Designing a nanobody against a SecDF P1 head subdomain protein

How can a binder grip a surface where greasy side chains lie among charged ones? Covering hydrophobic groups is generally favorable, but a charge stripped of its water needs a polar partner in return. The SecDF P1 head subdomain domain-containing protein from Rhodoplanes poses this problem at a site mixing aromatic and aliphatic residues with glutamates and arginines.

Target sequence: MRLVVLLAAGTSAAVAEPIWLEVSQAIYGTDQRSGQAVVNFILTTAGREVFARFTAENVGRRIDIRVDGRTMLRPVVREAVNGGVGQIPVATVDEGRVLARRLGAEGARLEVEAAE

Starting nanobody (VHH): EVQLQASGGGLVQPGGSLRLSCAASGITSSILYMSWYRQAPGKQREVVATISSTGRTYYQDSVEGRFTISRDMAKNTVYLQMNSLKPEDTAVYFCNAVLFRPGFPRYWGQGTQVTVSS

A model of the two together, with the target as the first chain:
């Protein structure tokens, strides 16, 4: 791999751009297995296709899941996710309610990136 | 080779308007979405607006209601209509495209300066 990046003084480094996932809806609740407060997100058809390819390309790797640029979790991808759904753990149901509203009705930006 | 050509920047007074254009060439049919980013002096580059191939849009909270991203599918061109400009919108604006291909390759245009000053 021959990426030689010469960073001169005064040049801004390019920030890696995560992949945007289009959210159809988000629903707060609890994970039935653990009792953990969570937000379940449901992607659009386009978002589902993107996430399936992204996860397929990153099986076995840790990824970064962000909302409005803030990292929410860094899971390891066990297998491609083809169903277009995902889960974000939160500390409380109230925080879940707020996050679900942000992701769904308020159009917050959901993004994924390979973590390194 | 994918190339993005951004234009439309300039100097305007607060409350004014500008329309940025980003024409894409060398692209086949696999653009996933295109975005406008901006970078103010001393700050990190930040996403301002995004439009997907299906027409869904995203806006940063600070610009929602004032900026409108749109596209012309026939010209592979994305626009950013910026209304009610404020001094804090002063930045270099960059367009960006992400392709739906293995590795999700992304391409950046050259920046265009927007300055909002009285």
């Amino acid at each position: 791999m021959r990426l030689v990046v010469l960073l001169a003084a005064g040049t801004s480094a390019a920030v890696a751009e995560p992949i945007w996932l289009e959210v159809s809806q988000a629903i707060y609740g609890t994970d039935q297995r653990s009792g953990q407060a969570v937000v379940n997100f449901i992607l659009t058809t386009a978002g589902r296709e993107v996430f399936a390819r992204f996860t397929a390309e990153n099986v076995g790797r840790r990824i970064d899941i962000r909302v409005d640029g803030r990292t929410m979790l860094r899971p390891v991808v066990r297998e491609a996710v083809n169903g277009g759904v995902g889960q974000i753990p939160v500390a409380t149901v109230d925080e879940g309610r707020v996050l679900a509203r942000r992701l769904g009705a308020e159009g917050a930006r959901l993004e994924v990136e390979a973590a390194e | 080779e994918v190339q993005l050509q951004a234009s439309g920047g300039g100097l305007v007074q607060p409350g004014g308007s500008l329309r940025l254009s980003c024409a894409a060439s060398g692209i086949t049919s696999s653009i996933l979405y295109m975005s406008w980013y901006r970078q103010a002096p001393g700050k990190q580059r930040e996403v301002v607006a995004t439009i997907s191939s299906t027409g869904r849009t995203y806006y940063q909270d600070s610009v929602e209601g004032r900026f409108t991203i749109s596209r012309d599918m026939a010209k592979n061109t994305v626009y950013l209509q910026m209304n009610s400009l404020k001094p804090e919108d002063t930045a270099v604006y960059f367009c960006n495209a992400v392709l739906f291909r293995p590795g999700f390759p992304r391409y950046w245009g050259q920046g265009t300066q927007v300055t909002v000053s009285s």

All structures and binding effects here are computed predictions, with no experimental measurement behind them. Residues are numbered sequentially along each chain, without an antibody numbering scheme. Mutations are always in the binder, mostly in its loops CDR1, CDR2 and CDR3. Each variant is made from and compared with the baseline, the best design so far.

What happens with Arg56Lys in CDR2 and Arg106Tyr in CDR3? Arg56 forms a salt bridge with target Glu22, touches Thr44 and hydrogen-bonds to the Val23 backbone, while binder Arg106 pairs with target Glu17.

Prediction: The variant comes out behind, with no reliable placement on the target. Tyrosine cannot replace a salt bridge and lysine offers fewer hydrogen bonds than arginine, so either mutation could be responsible.

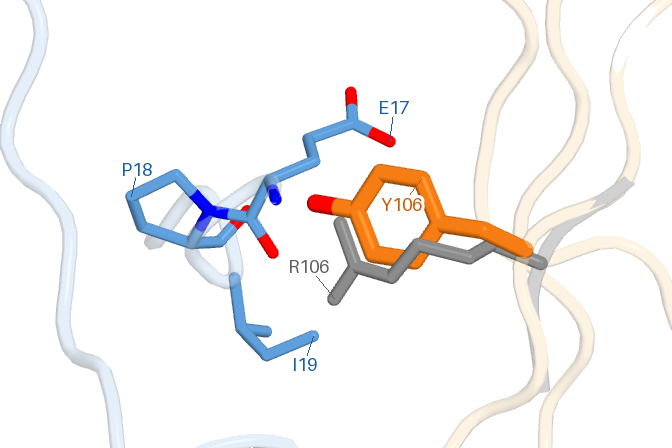
Arg106Tyr, laid onto the baseline pose, with the old side chain gray, the new one orange and target Glu17, Pro18 and Ile19 blue. In every panel, a dashed line is a polar contact in that particular model; the text follows the consensus of the predictions, so the two can differ.

What does Asn96His do at a CDR3 position that has no steady contact with the target?

Prediction: Predicted binding is much stronger, and this becomes the baseline. His96 and binder Trp108 settle against target Glu17, and binder Phe100 gains a backbone hydrogen bond to target Arg53. Binder Arg56 and Arg106 lose their salt bridges to target Glu22 and Glu17, so the new contacts apparently outweigh those losses.

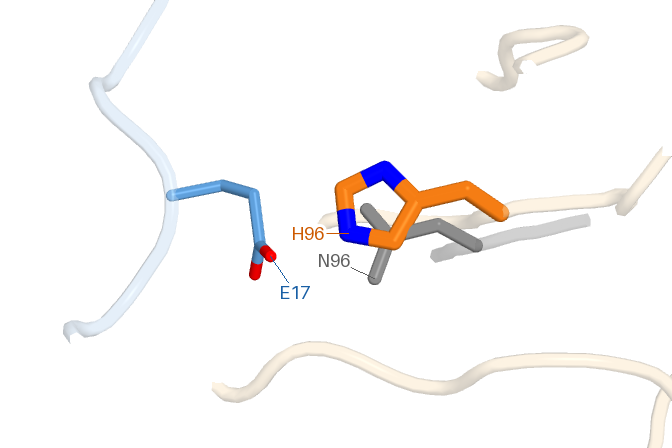
Asn96His beside target Glu17.

How do Arg56Ile and Gly103Tyr fare together? Arg56 now contacts target Glu22 and Val23 and pairs with Glu106, while the backbone of binder Gly103 hydrogen-bonds to target Glu57.

Prediction: The calculation strongly disfavors the pair and finds no dependable pose. Isoleucine removes a charge suited to the nearby acids, and tyrosine may crowd CDR3, but the effects cannot be separated.

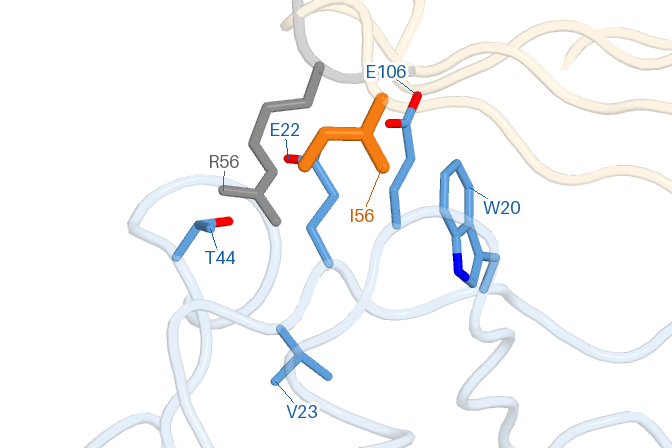
Arg56Ile with target Trp20, Glu22, Val23, Thr44 and Glu106.

What about Arg101Leu with Phe104His? Arg101 only grazes target Arg53 and Glu57, whereas Phe104 nestles among target Ile19, Val50, Arg53 and Phe54.

Prediction: These mutations are predicted to weaken binding greatly, leaving the pose uncertain. Placing a polar histidine in a largely hydrophobic patch is a plausible cause, although Leu101 may contribute.

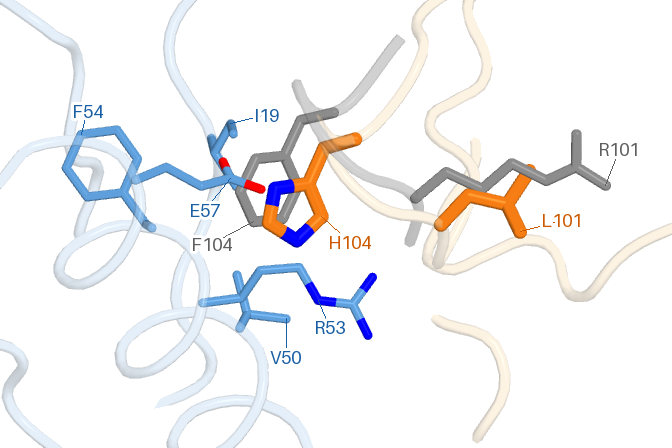
Phe104His and Arg101Leu with target Ile19, Val50, Arg53, Phe54 and Glu57.

In CDR2, Thr57 makes only faint contact with target Trp20 and Glu106. What follows from Thr57Tyr?

Prediction: The variant comes out ahead, and Tyr57 joins His96 in the baseline. The tyrosine lies against target Glu106 and hydrogen-bonds to it, probably because it reaches farther than threonine. Elsewhere, binder Thr54 and Arg56 gain polar bonds to target Glu22, and binder Tyr33 to the target Pro18 backbone, while some contacts with target Arg109 lapse.

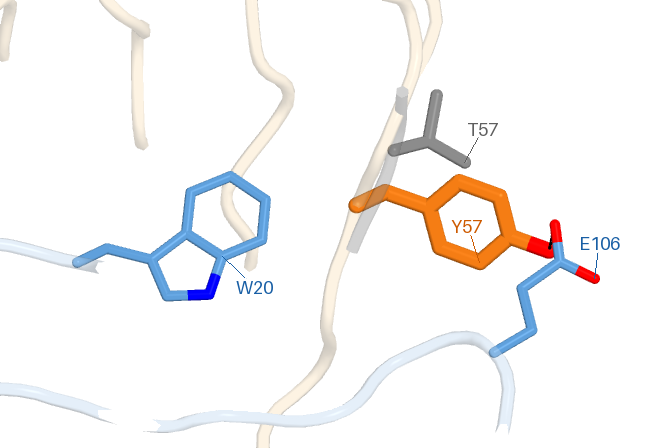
Thr57Tyr near target Trp20 and Glu106.

What does the charge reversal Arg101Glu do, given that Arg101 just brushes target Arg53?

Prediction: It is predicted to destabilize the complex. Glu101 makes a backbone hydrogen bond to target Arg53 but no salt bridge, and binder His96 leaves target Glu17. These contacts do not clearly explain the result.

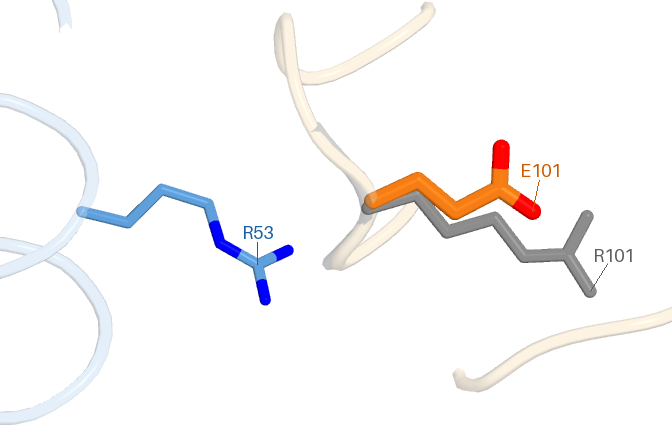
Arg101Glu beside target Arg53.

How does Tyr58Thr combine with Gly103Glu? In CDR2, Tyr58 rests on target Trp20, Gly107 and Arg109 and hydrogen-bonds to Glu111. Binder Gly103 still bonds to target Glu57.

Prediction: Predicted binding is far weaker. Thr58 touches the same three residues and bonds to target Arg109 in place of Glu111, while Glu103 keeps the backbone bond. Losing a broad ring could be costly, as could placing an acid near target Glu57.

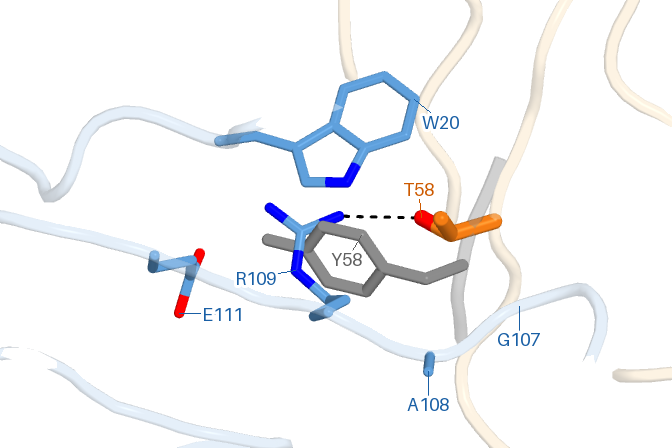
Tyr58Thr with target Trp20, Gly107, Arg109 and Glu111.

Tyr33 in CDR1 lies against target Trp20 and hydrogen-bonds to the target backbone at Pro18 and Trp20. What is the effect of Tyr33Trp?

Prediction: The mutation is heavily disfavored by the calculation. Trp33 touches target Ile19 and Trp20 but makes neither hydrogen bond. The tyrosine hydroxyl seems to matter more here than extra aromatic surface.

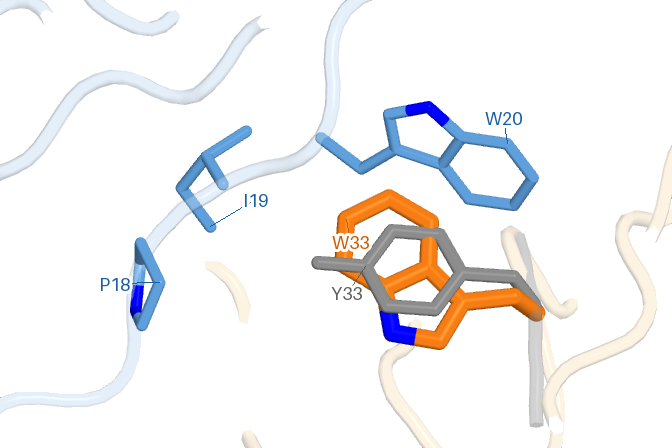
Tyr33Trp with target Pro18, Ile19 and Trp20.

What if Tyr58Leu replaces the ring on target Trp20, Gly107 and Arg109, while Pro102Ala changes a CDR3 residue that skims target Arg53 and Glu57?

Prediction: This variant falls far behind the baseline. Leu58 keeps those three neighbors without the bond to target Glu111, Ala102 stays peripheral, and binder Tyr57 loses target Glu106. Leucine may be a poor substitute for a flat ring, or removing proline may loosen CDR3.

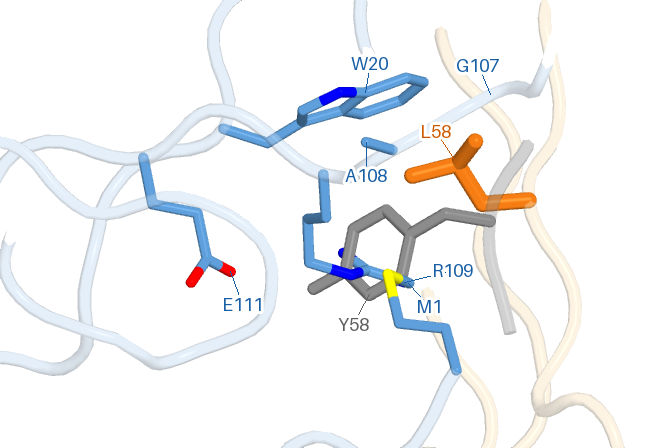
Tyr58Leu with target Trp20, Gly107, Arg109 and Glu111.

What comes of Ser52Tyr plus Phe100Gly? Ser52 in CDR2 touches target Trp20 and hydrogen-bonds to Glu22, and Phe100 in CDR3 covers target Glu49, Val50 and Arg53 on a helix.

Prediction: Together they are predicted to destabilize the complex severely, and no trustworthy pose emerges. Tyrosine may not fit the serine's space, and glycine removes the ring from the helix surface. Either might suffice.

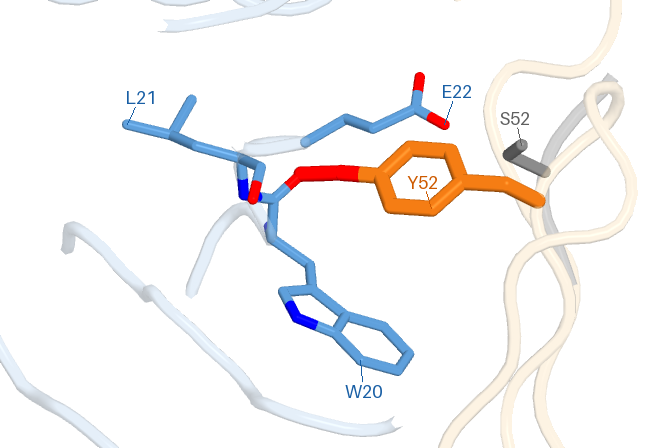
Ser52Tyr with target Trp20, Leu21 and Glu22.

Leu32 in CDR1 sits against target Val50, and binder Gly103 bonds to target Glu57. How do Leu32Phe and Gly103Met perform?

Prediction: The calculation disfavors them by a wide margin and cannot place the binder with confidence. Both add bulk near the same target helix, which suggests crowding without showing which is at fault.

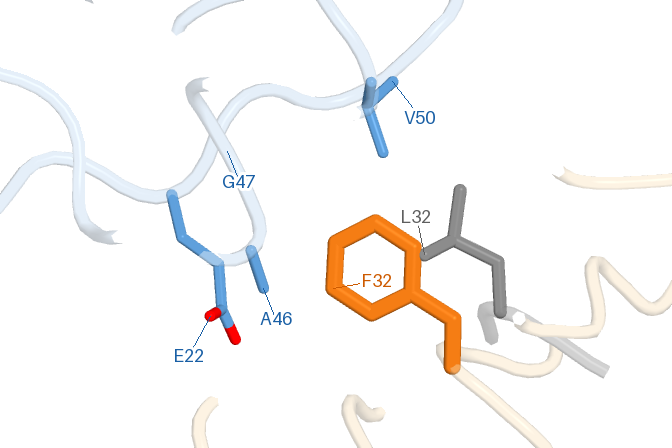
Leu32Phe with target Glu22, Ala46, Gly47 and Val50.

What does Ile51Leu change in CDR2, where Ile51 hardly reaches target Trp20?

Prediction: It is predicted to weaken binding. Leu51 has no persistent target contact, and binder Tyr33 and Tyr58 lose hydrogen bonds to target Pro18 and Glu111, although contacts with target Arg109 return. The effect is probably indirect, through the way the loop sits.

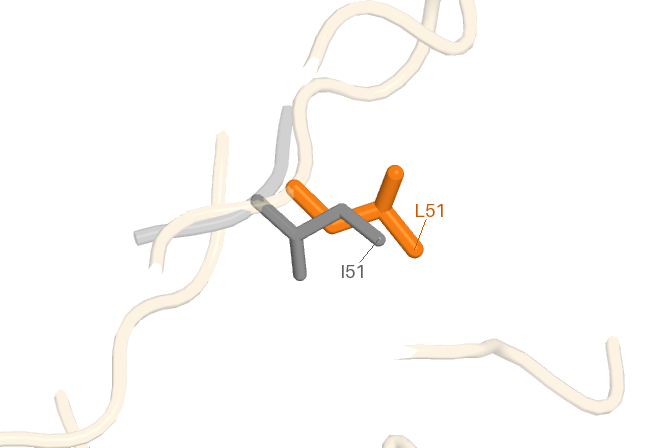
Ile51Leu, with no target residue close enough to be drawn.

How does Tyr58His fare alone, replacing the tyrosine that meets target Trp20, Gly107, Arg109 and Glu111?

Prediction: Histidine comes out behind. It still touches target Trp20 and Arg109 and hydrogen-bonds to the backbone at Gly107 and Arg109, but binder Tyr33 and Thr54 each lose a hydrogen bond. A smaller, more polar ring may cover this patch less well.

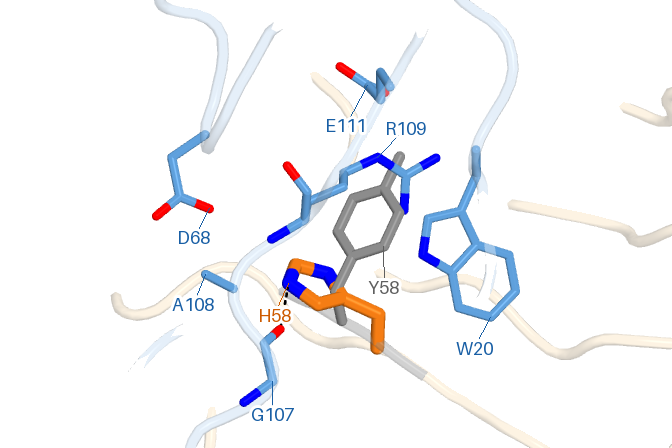
Tyr58His with target Trp20, Gly107, Arg109 and Glu111.

Thr54 in CDR2 hydrogen-bonds to target Glu22. What happens with Thr54Tyr?

Prediction: Computed binding is much weaker. Tyr54 lies against target Ala46 and gives up Glu22. Binder Arg56 also loses its salt bridge to that glutamate, and binder Tyr57 leaves target Glu106. The large ring likely upsets a polar network that a short side chain supports.

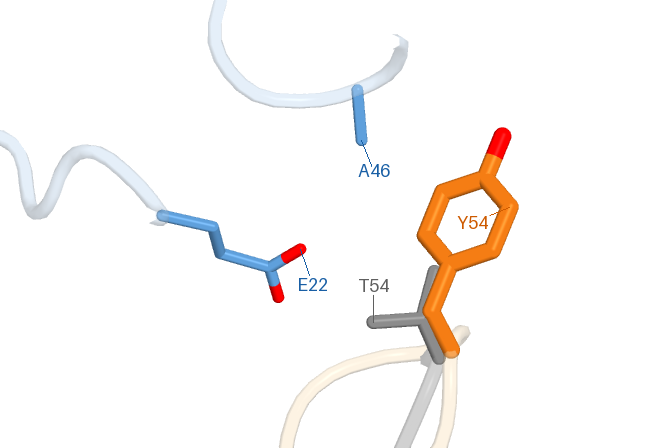
Thr54Tyr with target Glu22 and Ala46.

What results from Thr50Ala with Tyr58Phe? Both CDR2 residues touch target Trp20, and Tyr58 also contacts target Gly107 and Arg109 and hydrogen-bonds to Glu111.

Prediction: The pair is favored by the calculation, and both enter the baseline. Ala50 and Phe58 preserve the packing, so the bond to target Glu111 appears dispensable. Binder Tyr57 gains target Gly107, and binder Trp108 hydrogen-bonds to target Glu17 as His96 leaves it. A less polar surface around target Trp20 may help, though neither mutation can be credited alone.

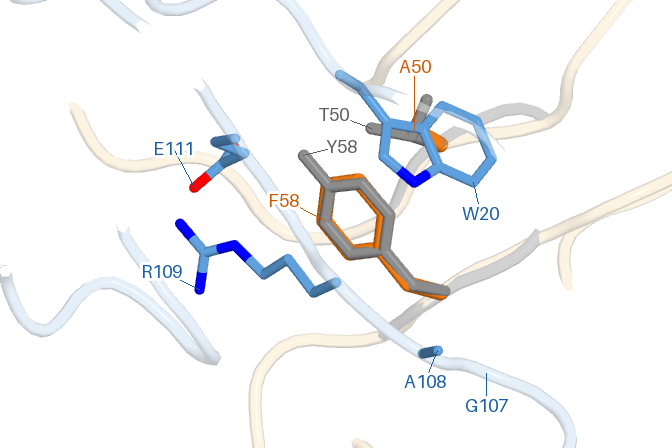
Tyr58Phe and Thr50Ala with target Trp20, Gly107, Arg109 and Glu111.

What does Gly103Leu do by itself, at the glycine whose backbone bonds to target Glu57?

Prediction: It is predicted to destabilize the complex greatly. Leu103 meets target Arg53, the bond to Glu57 disappears, and the pose shifts, taking binder Leu32 off target Val50. Every variant replacing Gly103 has fallen far behind, suggesting that the loop needs glycine's small size or backbone freedom.

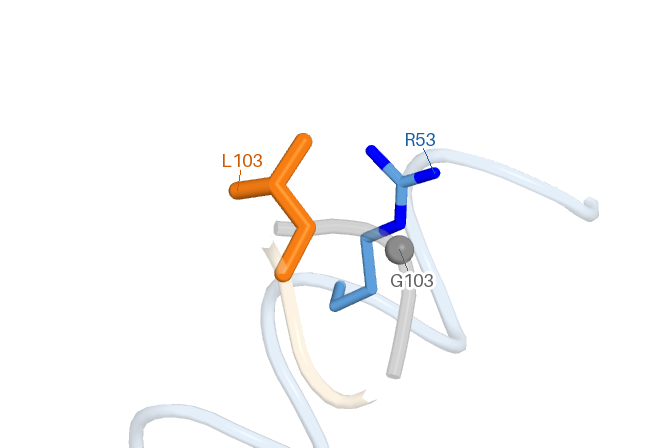
Gly103Leu near target Arg53, with the old binder laid onto the new pose.

How does Leu32Asp affect the CDR1 contact with target Val50?

Prediction: The variant comes out far behind. Asp32 scarcely reaches the valine, and binder Phe100 loses its backbone bond to target Arg53. A short, charged side chain is presumably a poor partner for this hydrophobic spot.

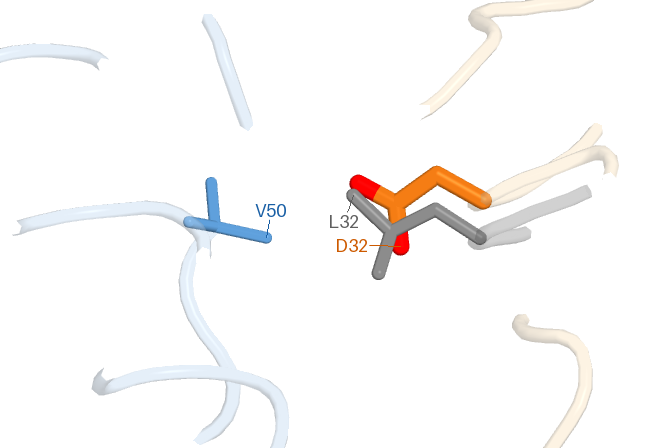
Leu32Asp beside target Val50.

Binder Tyr57 touches target Glu106 and Gly107 and hydrogen-bonds to the glutamate. What is the effect of Tyr57Phe?

Prediction: Predicted binding is essentially unchanged, and the baseline keeps tyrosine. Phe57 stays against target Glu106 without the hydrogen bond or the Gly107 contact, suggesting that the ring supplies most of the benefit.

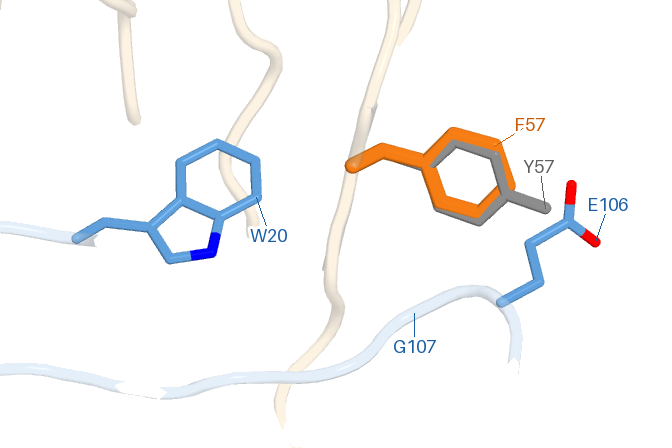
Tyr57Phe with target Trp20, Glu106 and Gly107.

The best design overall carries Thr50Ala, Thr57Tyr, Tyr58Phe and Asn96His. Its interface is modelled with confidence, and its predicted binding is far stronger than that of the starting nanobody.

Final sequence: EVQLQASGGGLVQPGGSLRLSCAASGITSSILYMSWYRQAPGKQREVVAAISSTGRYFYQDSVEGRFTISRDMAKNTVYLQMNSLKPEDTAVYFCHAVLFRPGFPRYWGQGTQVTVSS

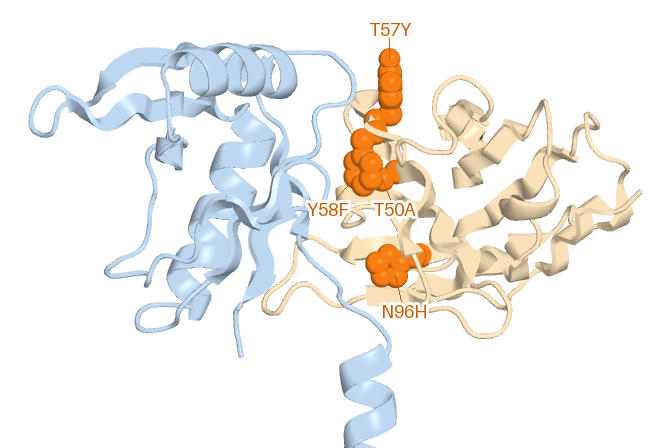
The final complex, with the target pale blue, the binder pale orange and the side chains that differ from the start as orange spheres.

Around target Trp20, the predictions favor a binder with tyrosine at 33 to bond to the target backbone, and a six-membered aromatic ring at 58, best as phenylalanine paired with alanine at 50. Another ring at binder position 57, tyrosine or phenylalanine, suits target Glu106. On the helix bearing target Val50, they favor the binder's hydrophobic Leu32, Phe100 and Phe104, with Gly103 bonding to target Glu57.

The target's acids are best met by polar groups: binder Ser52, Thr54 and Arg56 at Glu22, and binder Arg106 and Trp108 at Glu17. Histidine at binder position 96 brings the largest predicted gain, although its direct contact does not persist. Support for positions 52, 56, 100, 104 and 106 is less certain, because they change only in paired mutations.

The calculations advise against an acid at binder positions 32 or 101, tryptophan at 33, a large ring at 54, a smaller side chain at 58, and replacing Gly103. Even Ile51, almost out of the target's reach, is favored over its isomer leucine.